Changes to a helical minibinder against a ChrR-like cupin

The target was a bacterial ChrR-like cupin domain-containing protein. Its site combined an alanine-rich helical patch, strands bearing acidic side chains, and neighboring loops with both charged and hydrophobic residues.

Target sequence: MRNGPATIVDQLRSLELQEPGAAAAAVYDQPIALRLLYEDPASGEEHYLVRYPAGVRGRVHRHTAAHTIVVLEGRLDANGQVIGPGAYAHFPAGEPMQHQATAQGPCLFVLLFHGPFDVEVLGEQSGGC

Starting binder, 89 residues: MKEIAKAENAIERMLRALERAGDAGDMKEAERIFKETGKLILKSIKDTKEELAKAKSEEDKKRLSAYLKAFKKYLPENKRIWGEALANQ

Predicted starting complex, target first:
């Protein structure tokens, strides 16, 4: 009818991850990896499992869609705030973002875009001060 | 450059939609997506080349070159997915 079948992944950690597209890759100074978990073309939602390597830095960017992050492993630097496993963070649509790993290790997180994924790297300023 | 990034993201979604339509046997929808995606890929190659010719910073040139490489890769991928949809009929 209007609802499709459930999407269930028993062990997120056992999924194989893939290279990002050029737009996502342009944000980072090292290769990241990701896996599409779920997509609803009607709502535009796109849900990903994402892995950052240790020490990866991200450029300041924005997404059209609001998005939510749940950290599974390691620590994520989200807009200068370091969050760890079990953390939930929601980011409003269109706000400047900067997400990166810490030097201490990689991180793994679920990323829920509440609409179609896009990314716009902001300005000619890079790095994030 | 944000339009180029939007196009790249849209193409990725359209390639997945083409695969879904082909897997579902919806060949009218698959053909529509294949043609629309092909047009967007070609336009994106053209637009990216134009922006690359105007780019001033090395950072912008690097990013535009990466987009151009991606779009050129998507073109045969679009054809491959469509071909698989046809072969499964």
């Amino acid at each position: 009818m209007r609802n499709g079948p459930a999407t269930i992944v028993d062990q997120l950690r056992s999924l194989e991850l893939q290279e990002p597209g050029a737009a996502a890759a342009a944000v980072y100074d090292q290769p990241i990896a990701l896996r599409l978990l779920y997509e609803d073309p009607a709502s535009g939602e796109e849900h990903y499992l994402v892995r950052y390597p240790a020490g990866v830095r991200g450029r300041v960017h924005r997404h059209t869609a609001a998005h939510t992050i749940v950290v599974l492993e390691g620590r994520l630097d989200a807009n200068g705030q370091v969050i760890g496993p079990g953390a939930y963070a929601h980011f409003p649509a269109g706000e400047p973002m900067q997400h990166q790993a810490t030097a201490q290790g990689p991180c793994l997180f679920v990323l829920l875009f509440h609409g179609p994924f896009d990314v716009e790297v902001l300005g000619e300023q890079s790095g994030g001060c | 450059m944000k339009e180029i990034a939007k196009a790249e993201n849209a193409i990725e979604r359209m390639l997945r939609a083409l695969e879904r339509a082909g897997d579902a046997g919806d060949m009218k929808e698959a053909e529509r997506i294949f043609k629309e995606t092909g047009k967007l890929i070609l336009k994106s190659i053209k637009d990216t080349k134009e922006e690359l010719a105007k780019a001033k910073s090395e950072e912008d040139k690097k990013r535009l070159s990466a987009y151009l490489k991606a779009f050129k890769k998507y073109l045969p991928e679009n054809k491959r997915i469509w071909g698989e949809a046809l072969a499964n009929q």

All structures and all effects on binding came from computation, with nothing measured in the laboratory.

At the start, the binder's first helix presented Arg13, Arg16 and Arg20 to the acidic patch formed by target Glu39 and Glu46. Its third helix lay against target Ala22, Ala23 and Ala26 and reached Arg59. Each design was made from the best one so far, called the template, and compared with it.

1. R13N changed a first-helix arginine that formed a salt bridge with target Glu46, rested against Pro116 and hydrogen-bonded to the Phe117 backbone. Predicted binding was greatly reduced, and the binder could not be placed reliably. Asparagine probably lacked the reach and charge to maintain those contacts.

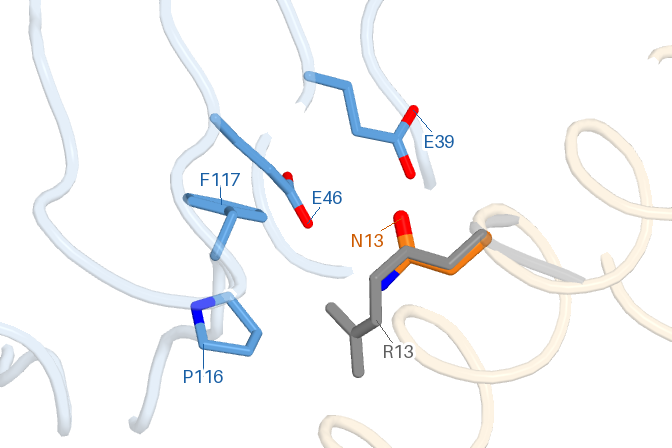
R13N overlaid on the template's pose, with the old side chain gray, the new one orange, and target Glu39, Glu46, Pro116 and Phe117 blue. Each close-up shows one of several predicted models, with close polar atoms joined by dashes; the text goes by what most predictions agree on, which may be fewer bonds.

2. E8R and R20F came together in the first helix. Binder Glu8 had touched target Gly21 and Ala22 and hydrogen-bonded to the backbone of Ala22 and Ala23, while Arg20 had paired with target Glu39. The design had sharply reduced predicted binding and no dependable pose. Losing either the hydrogen-bond acceptor or the salt bridge could have been responsible.

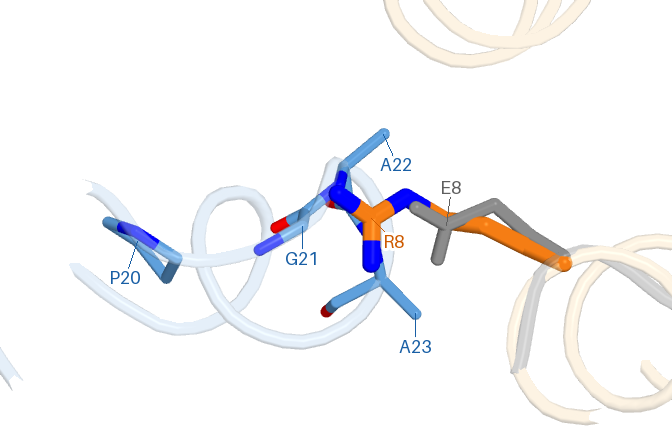
E8R overlaid on the template's pose, beside target Pro20, Gly21, Ala22 and Ala23.

3. R20M changed only the arginine paired with target Glu39. Predicted binding was again much reduced, leaving the new contacts uncertain. Methionine is long and flexible but neutral, which suggested that length could not substitute for the salt bridge.

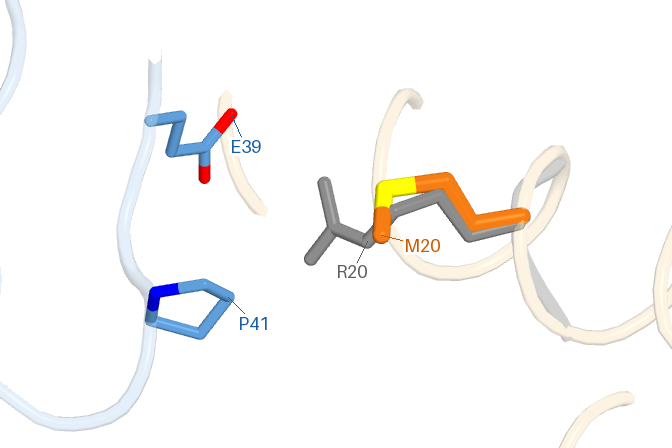
R20M on the template's pose, near target Glu39 and Pro41.

4. E12Q replaced a first-helix glutamate that grazed target Gly21. Predicted binding was greatly improved, and this design became the template. Gln12 made the same faint contact, so contacts did not explain the gain. Removing a negative charge may have eased repulsion from the acidic target.

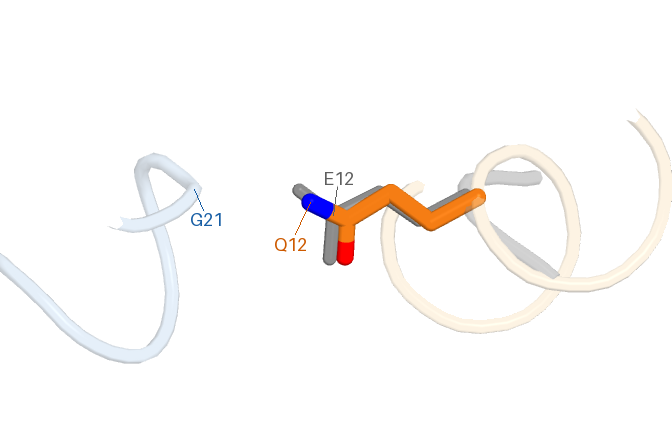
E12Q beside target Gly21.

5. E8V and R20I replaced the glutamate bonded to the backbone of target Ala22 and Ala23 and the arginine paired with Glu39. The result was strongly reduced predicted binding, without a trustworthy pose. Neither branched hydrocarbon could supply the original polar interactions, a likely cause, though their effects were not separated.

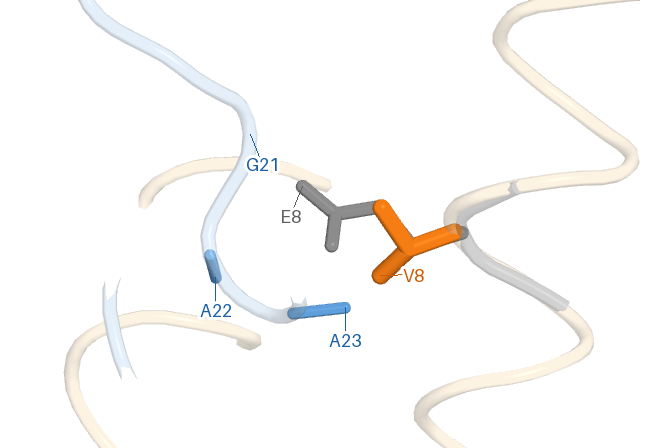
E8V on the template's pose, with target Gly21, Ala22 and Ala23.

6. R20Y exchanged the binder's salt-bridge partner of target Glu39 for tyrosine. This greatly reduced predicted binding, and no reliable arrangement emerged. A hydroxyl can hydrogen-bond to a carboxylate, but here it apparently could not replace arginine's charged group.

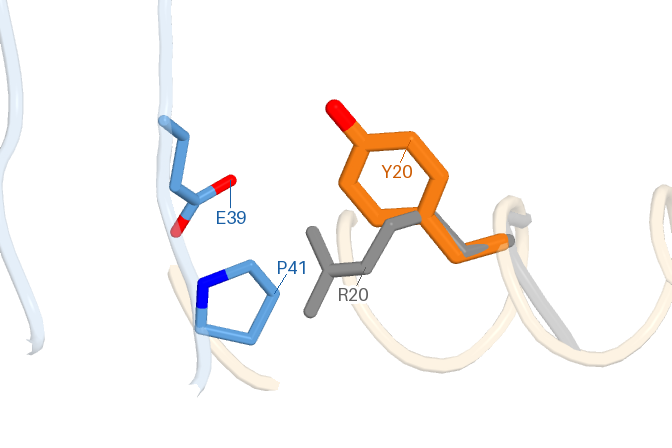
R20Y on the template's pose, near target Glu39 and Pro41.

7. E8W and R20V changed the binder residues contacting target Gly21 to Ala23 and Glu39, respectively. Predicted binding was severely reduced, and the binder's position was uncertain. Tryptophan may have crowded the target backbone, although the lost polar contacts might have sufficed.

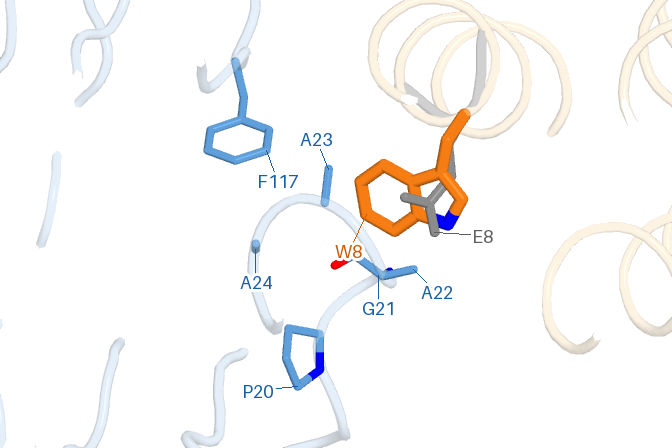
E8W on the template's pose, with target Pro20 through Ala24 and Phe117.

8. R13V and R20K replaced two binder arginines, one contacting target Glu46, Pro116 and Phe117, the other Glu39. Together they reduced predicted binding by a wide margin, with no convincing pose. Lysine kept the positive charge, but the accompanying loss of Arg13 left its suitability unknown.

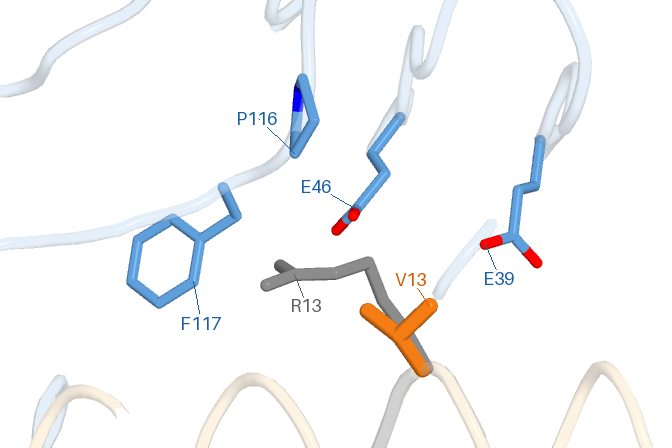
R13V on the template's pose, with target Glu39, Glu46, Pro116 and Phe117.

9. Q12M changed the glutamine grazing target Gly21, and Y67F changed a third-helix tyrosine lying against target Ala22 and Ala23. Predicted binding was improved, and both changes entered the template. Met12 sat more fully against Gly21, while Phe67 kept the alanine contacts. More hydrophobic side chains plausibly suited this small nonpolar patch, but neither change could be credited alone.

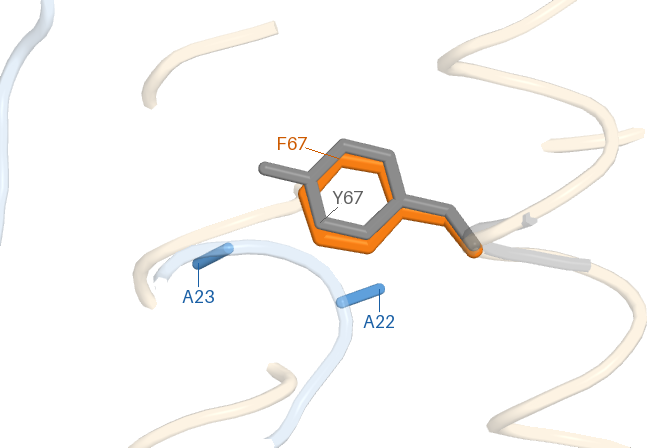
Y67F beside target Ala22 and Ala23.

10. R16E and F67R were combined. Binder Arg16 had touched target Leu36 and bridged Glu39 and Glu46, while Phe67 had covered target Ala22 and Ala23. Predicted binding was drastically reduced, and no contacts could be trusted. An acid facing acids and a charge facing alanines both seemed unfavorable, in unknown proportions.

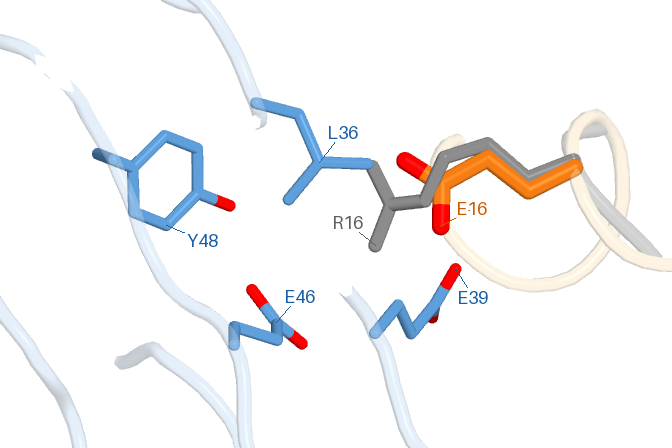
R16E on the template's pose, with target Leu36, Glu39, Glu46 and Tyr48.

11. R20V, now alone, replaced the arginine paired with target Glu39. The design showed much reduced predicted binding and no settled placement. Short, neutral valine presumably left that carboxylate without one of its partners.

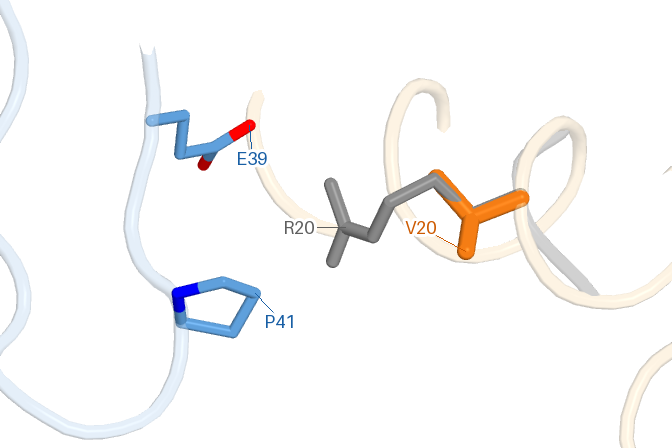
R20V on the template's pose, near target Glu39 and Pro41.

12. R63S shortened a third-helix arginine that, in this template, formed a salt bridge with target Glu124 but also lay near positively charged Arg59. Predicted binding was essentially unchanged, so the template stayed. Ser63 only brushed target Ala26. Losing an attraction and a repulsion together may have balanced out.

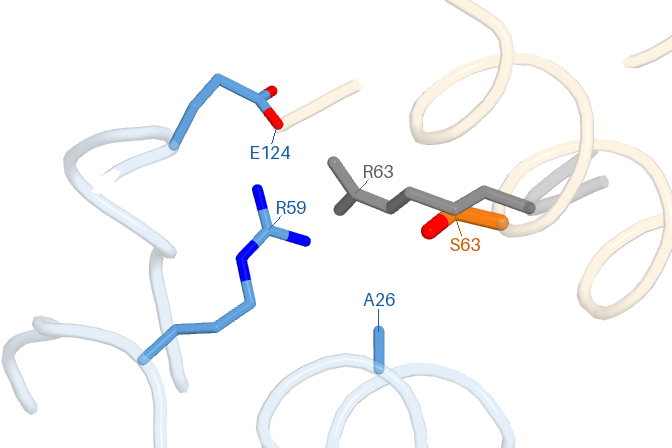
R63S with target Ala26, Arg59 and Glu124.

13. A5F enlarged a first-helix alanine that scarcely reached target Ala23. Predicted binding was reduced, even though Phe5 pressed against target Ala23, Val119 and Val121. The added contacts did not explain the loss; perhaps the ring disturbed the seating of the helix.

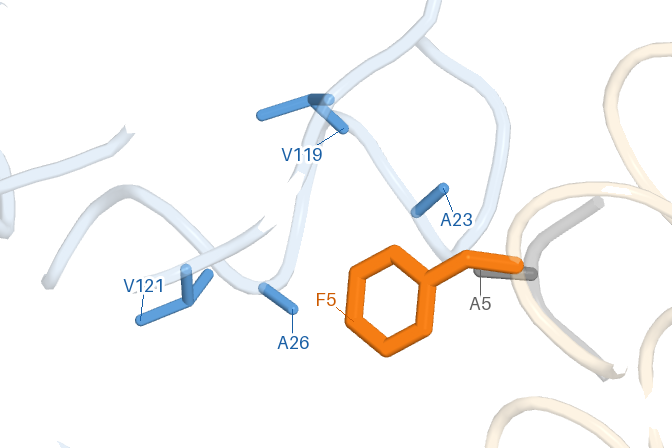
A5F with target Ala23, Ala26, Val119 and Val121.

14. M12Q reverted the methionine resting on target Gly21, and G22A changed a first-helix glycine with no persistent target contact. The pair left predicted binding about the same and was not kept. Gln12 again only grazed Gly21, and binder Ala22 gained no steady contact. This hinted that Phe67 mattered more in design 9, although G22A clouded the comparison.

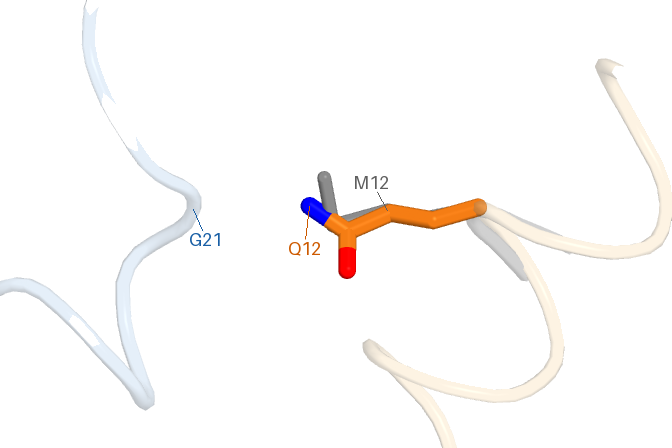
M12Q beside target Gly21.

15. R13M replaced the arginine linking target Glu46 and the Phe117 backbone. Greatly reduced predicted binding followed, with no reliable pose. As with asparagine and valine, the likely problem was the missing guanidinium group, which provides both charge and hydrogen-bond donors.

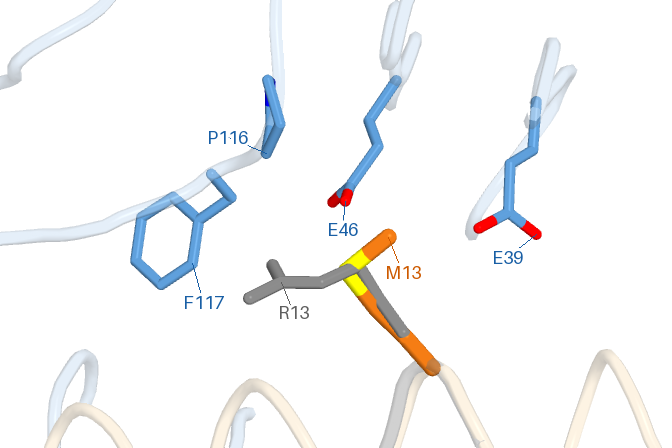
R13M on the template's pose, with target Glu39, Glu46, Pro116 and Phe117.

16. E51D changed a second-helix glutamate without lasting target contact, and A70V changed a third-helix alanine that skimmed target Ala22. Predicted binding was reduced. Val70 leaned on Ala22, while Asp51 still had no steady partner on the target. Crowding by valine or aspartate's weaker helix preference could have contributed.

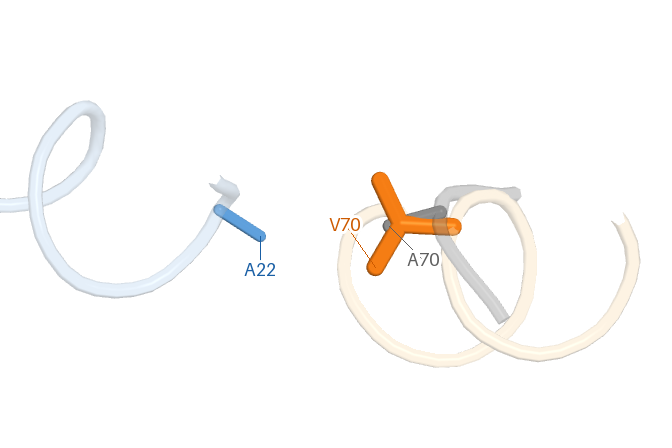
A70V beside target Ala22.

17. E3H changed a first-helix glutamate with no regular target contact, while R20Y replaced the arginine paired with target Glu39. Predicted binding was heavily reduced, and the pose was doubtful. Since R20Y alone had done likewise in design 6, it was probably sufficient here.

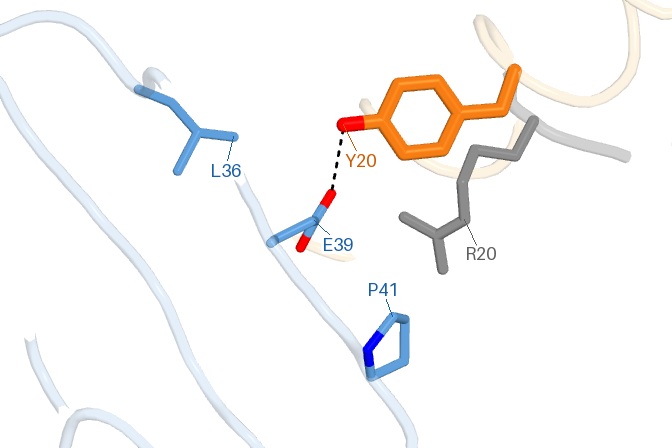
R20Y with target Leu36, Glu39 and Pro41.

18. K2R replaced a first-helix lysine that lightly touched target Glu120 in this template. Predicted binding was effectively unchanged, and lysine was retained. Arg2 lay against Glu120 and formed a salt bridge, but such a pair near the chain's end may have been too exposed to add much.

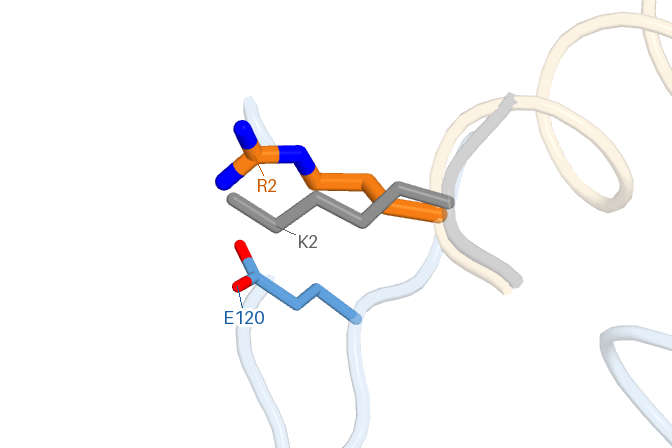
K2R beside target Glu120.

19. E59D and P76K both fell in the third helix. Binder Glu59 had formed a salt bridge with target Arg59, whereas Pro76 had no consistent target contact. The combination improved predicted binding and became the template. Asp59 kept the bridge, Lys76 made no steady contact, and binder Arg63 settled against target Ala26. Replacing proline may have steadied the helix, or the shorter acid may have adjusted its seating; the two were not tested separately.

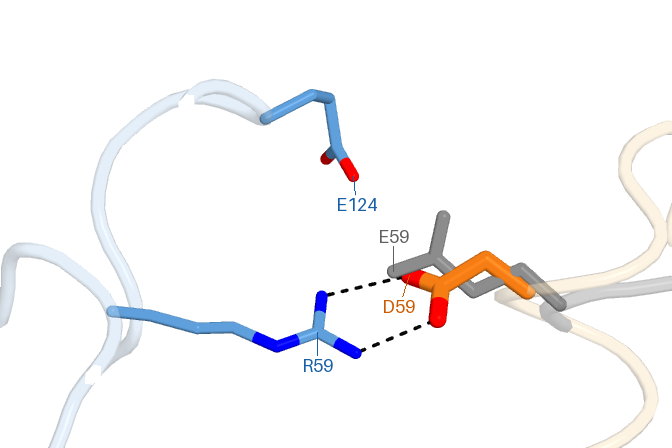
E59D with target Arg59 and Glu124.

Design 19 was the best overall, carrying E12M, E59D, Y67F and P76K relative to the start. Its predicted binding was greatly improved over the starting binder's, and its interface was modelled with confidence.

Final binder: MKEIAKAENAIMRMLRALERAGDAGDMKEAERIFKETGKLILKSIKDTKEELAKAKSEDDKKRLSAFLKAFKKYLKENKRIWGEALANQ

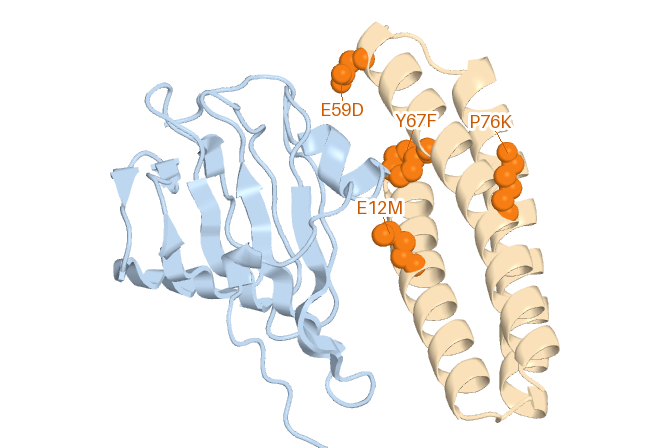
The final complex, with the target pale blue, the binder pale orange, and side chains differing from the start as orange spheres.

For this target, the predictions favored a row of binder arginines facing the acidic strands: Arg13 reaching target Glu46 and the Phe117 backbone, Arg16 bridging Glu39 and Glu46, and Arg20 pairing with Glu39. Single changes supported the need for Arg13 and Arg20. Arg16 was changed only in combination, as was Glu8, which hydrogen-bonded to the backbone of target Ala22 and Ala23. Binder Asn9, against target Phe117, was never varied.

Around that core, the predictions favored neutral glutamine or methionine at binder position 12, an aromatic ring at 67 over the target's alanines, and aspartate at 59 facing target Arg59, together with lysine in place of proline at 76. Positions 2 and 63 tolerated the changes tried. The predictions argued against removing the central arginines, restoring an acid at 12, or adding bulk at 5 and possibly 70, where more contact came with reduced predicted binding.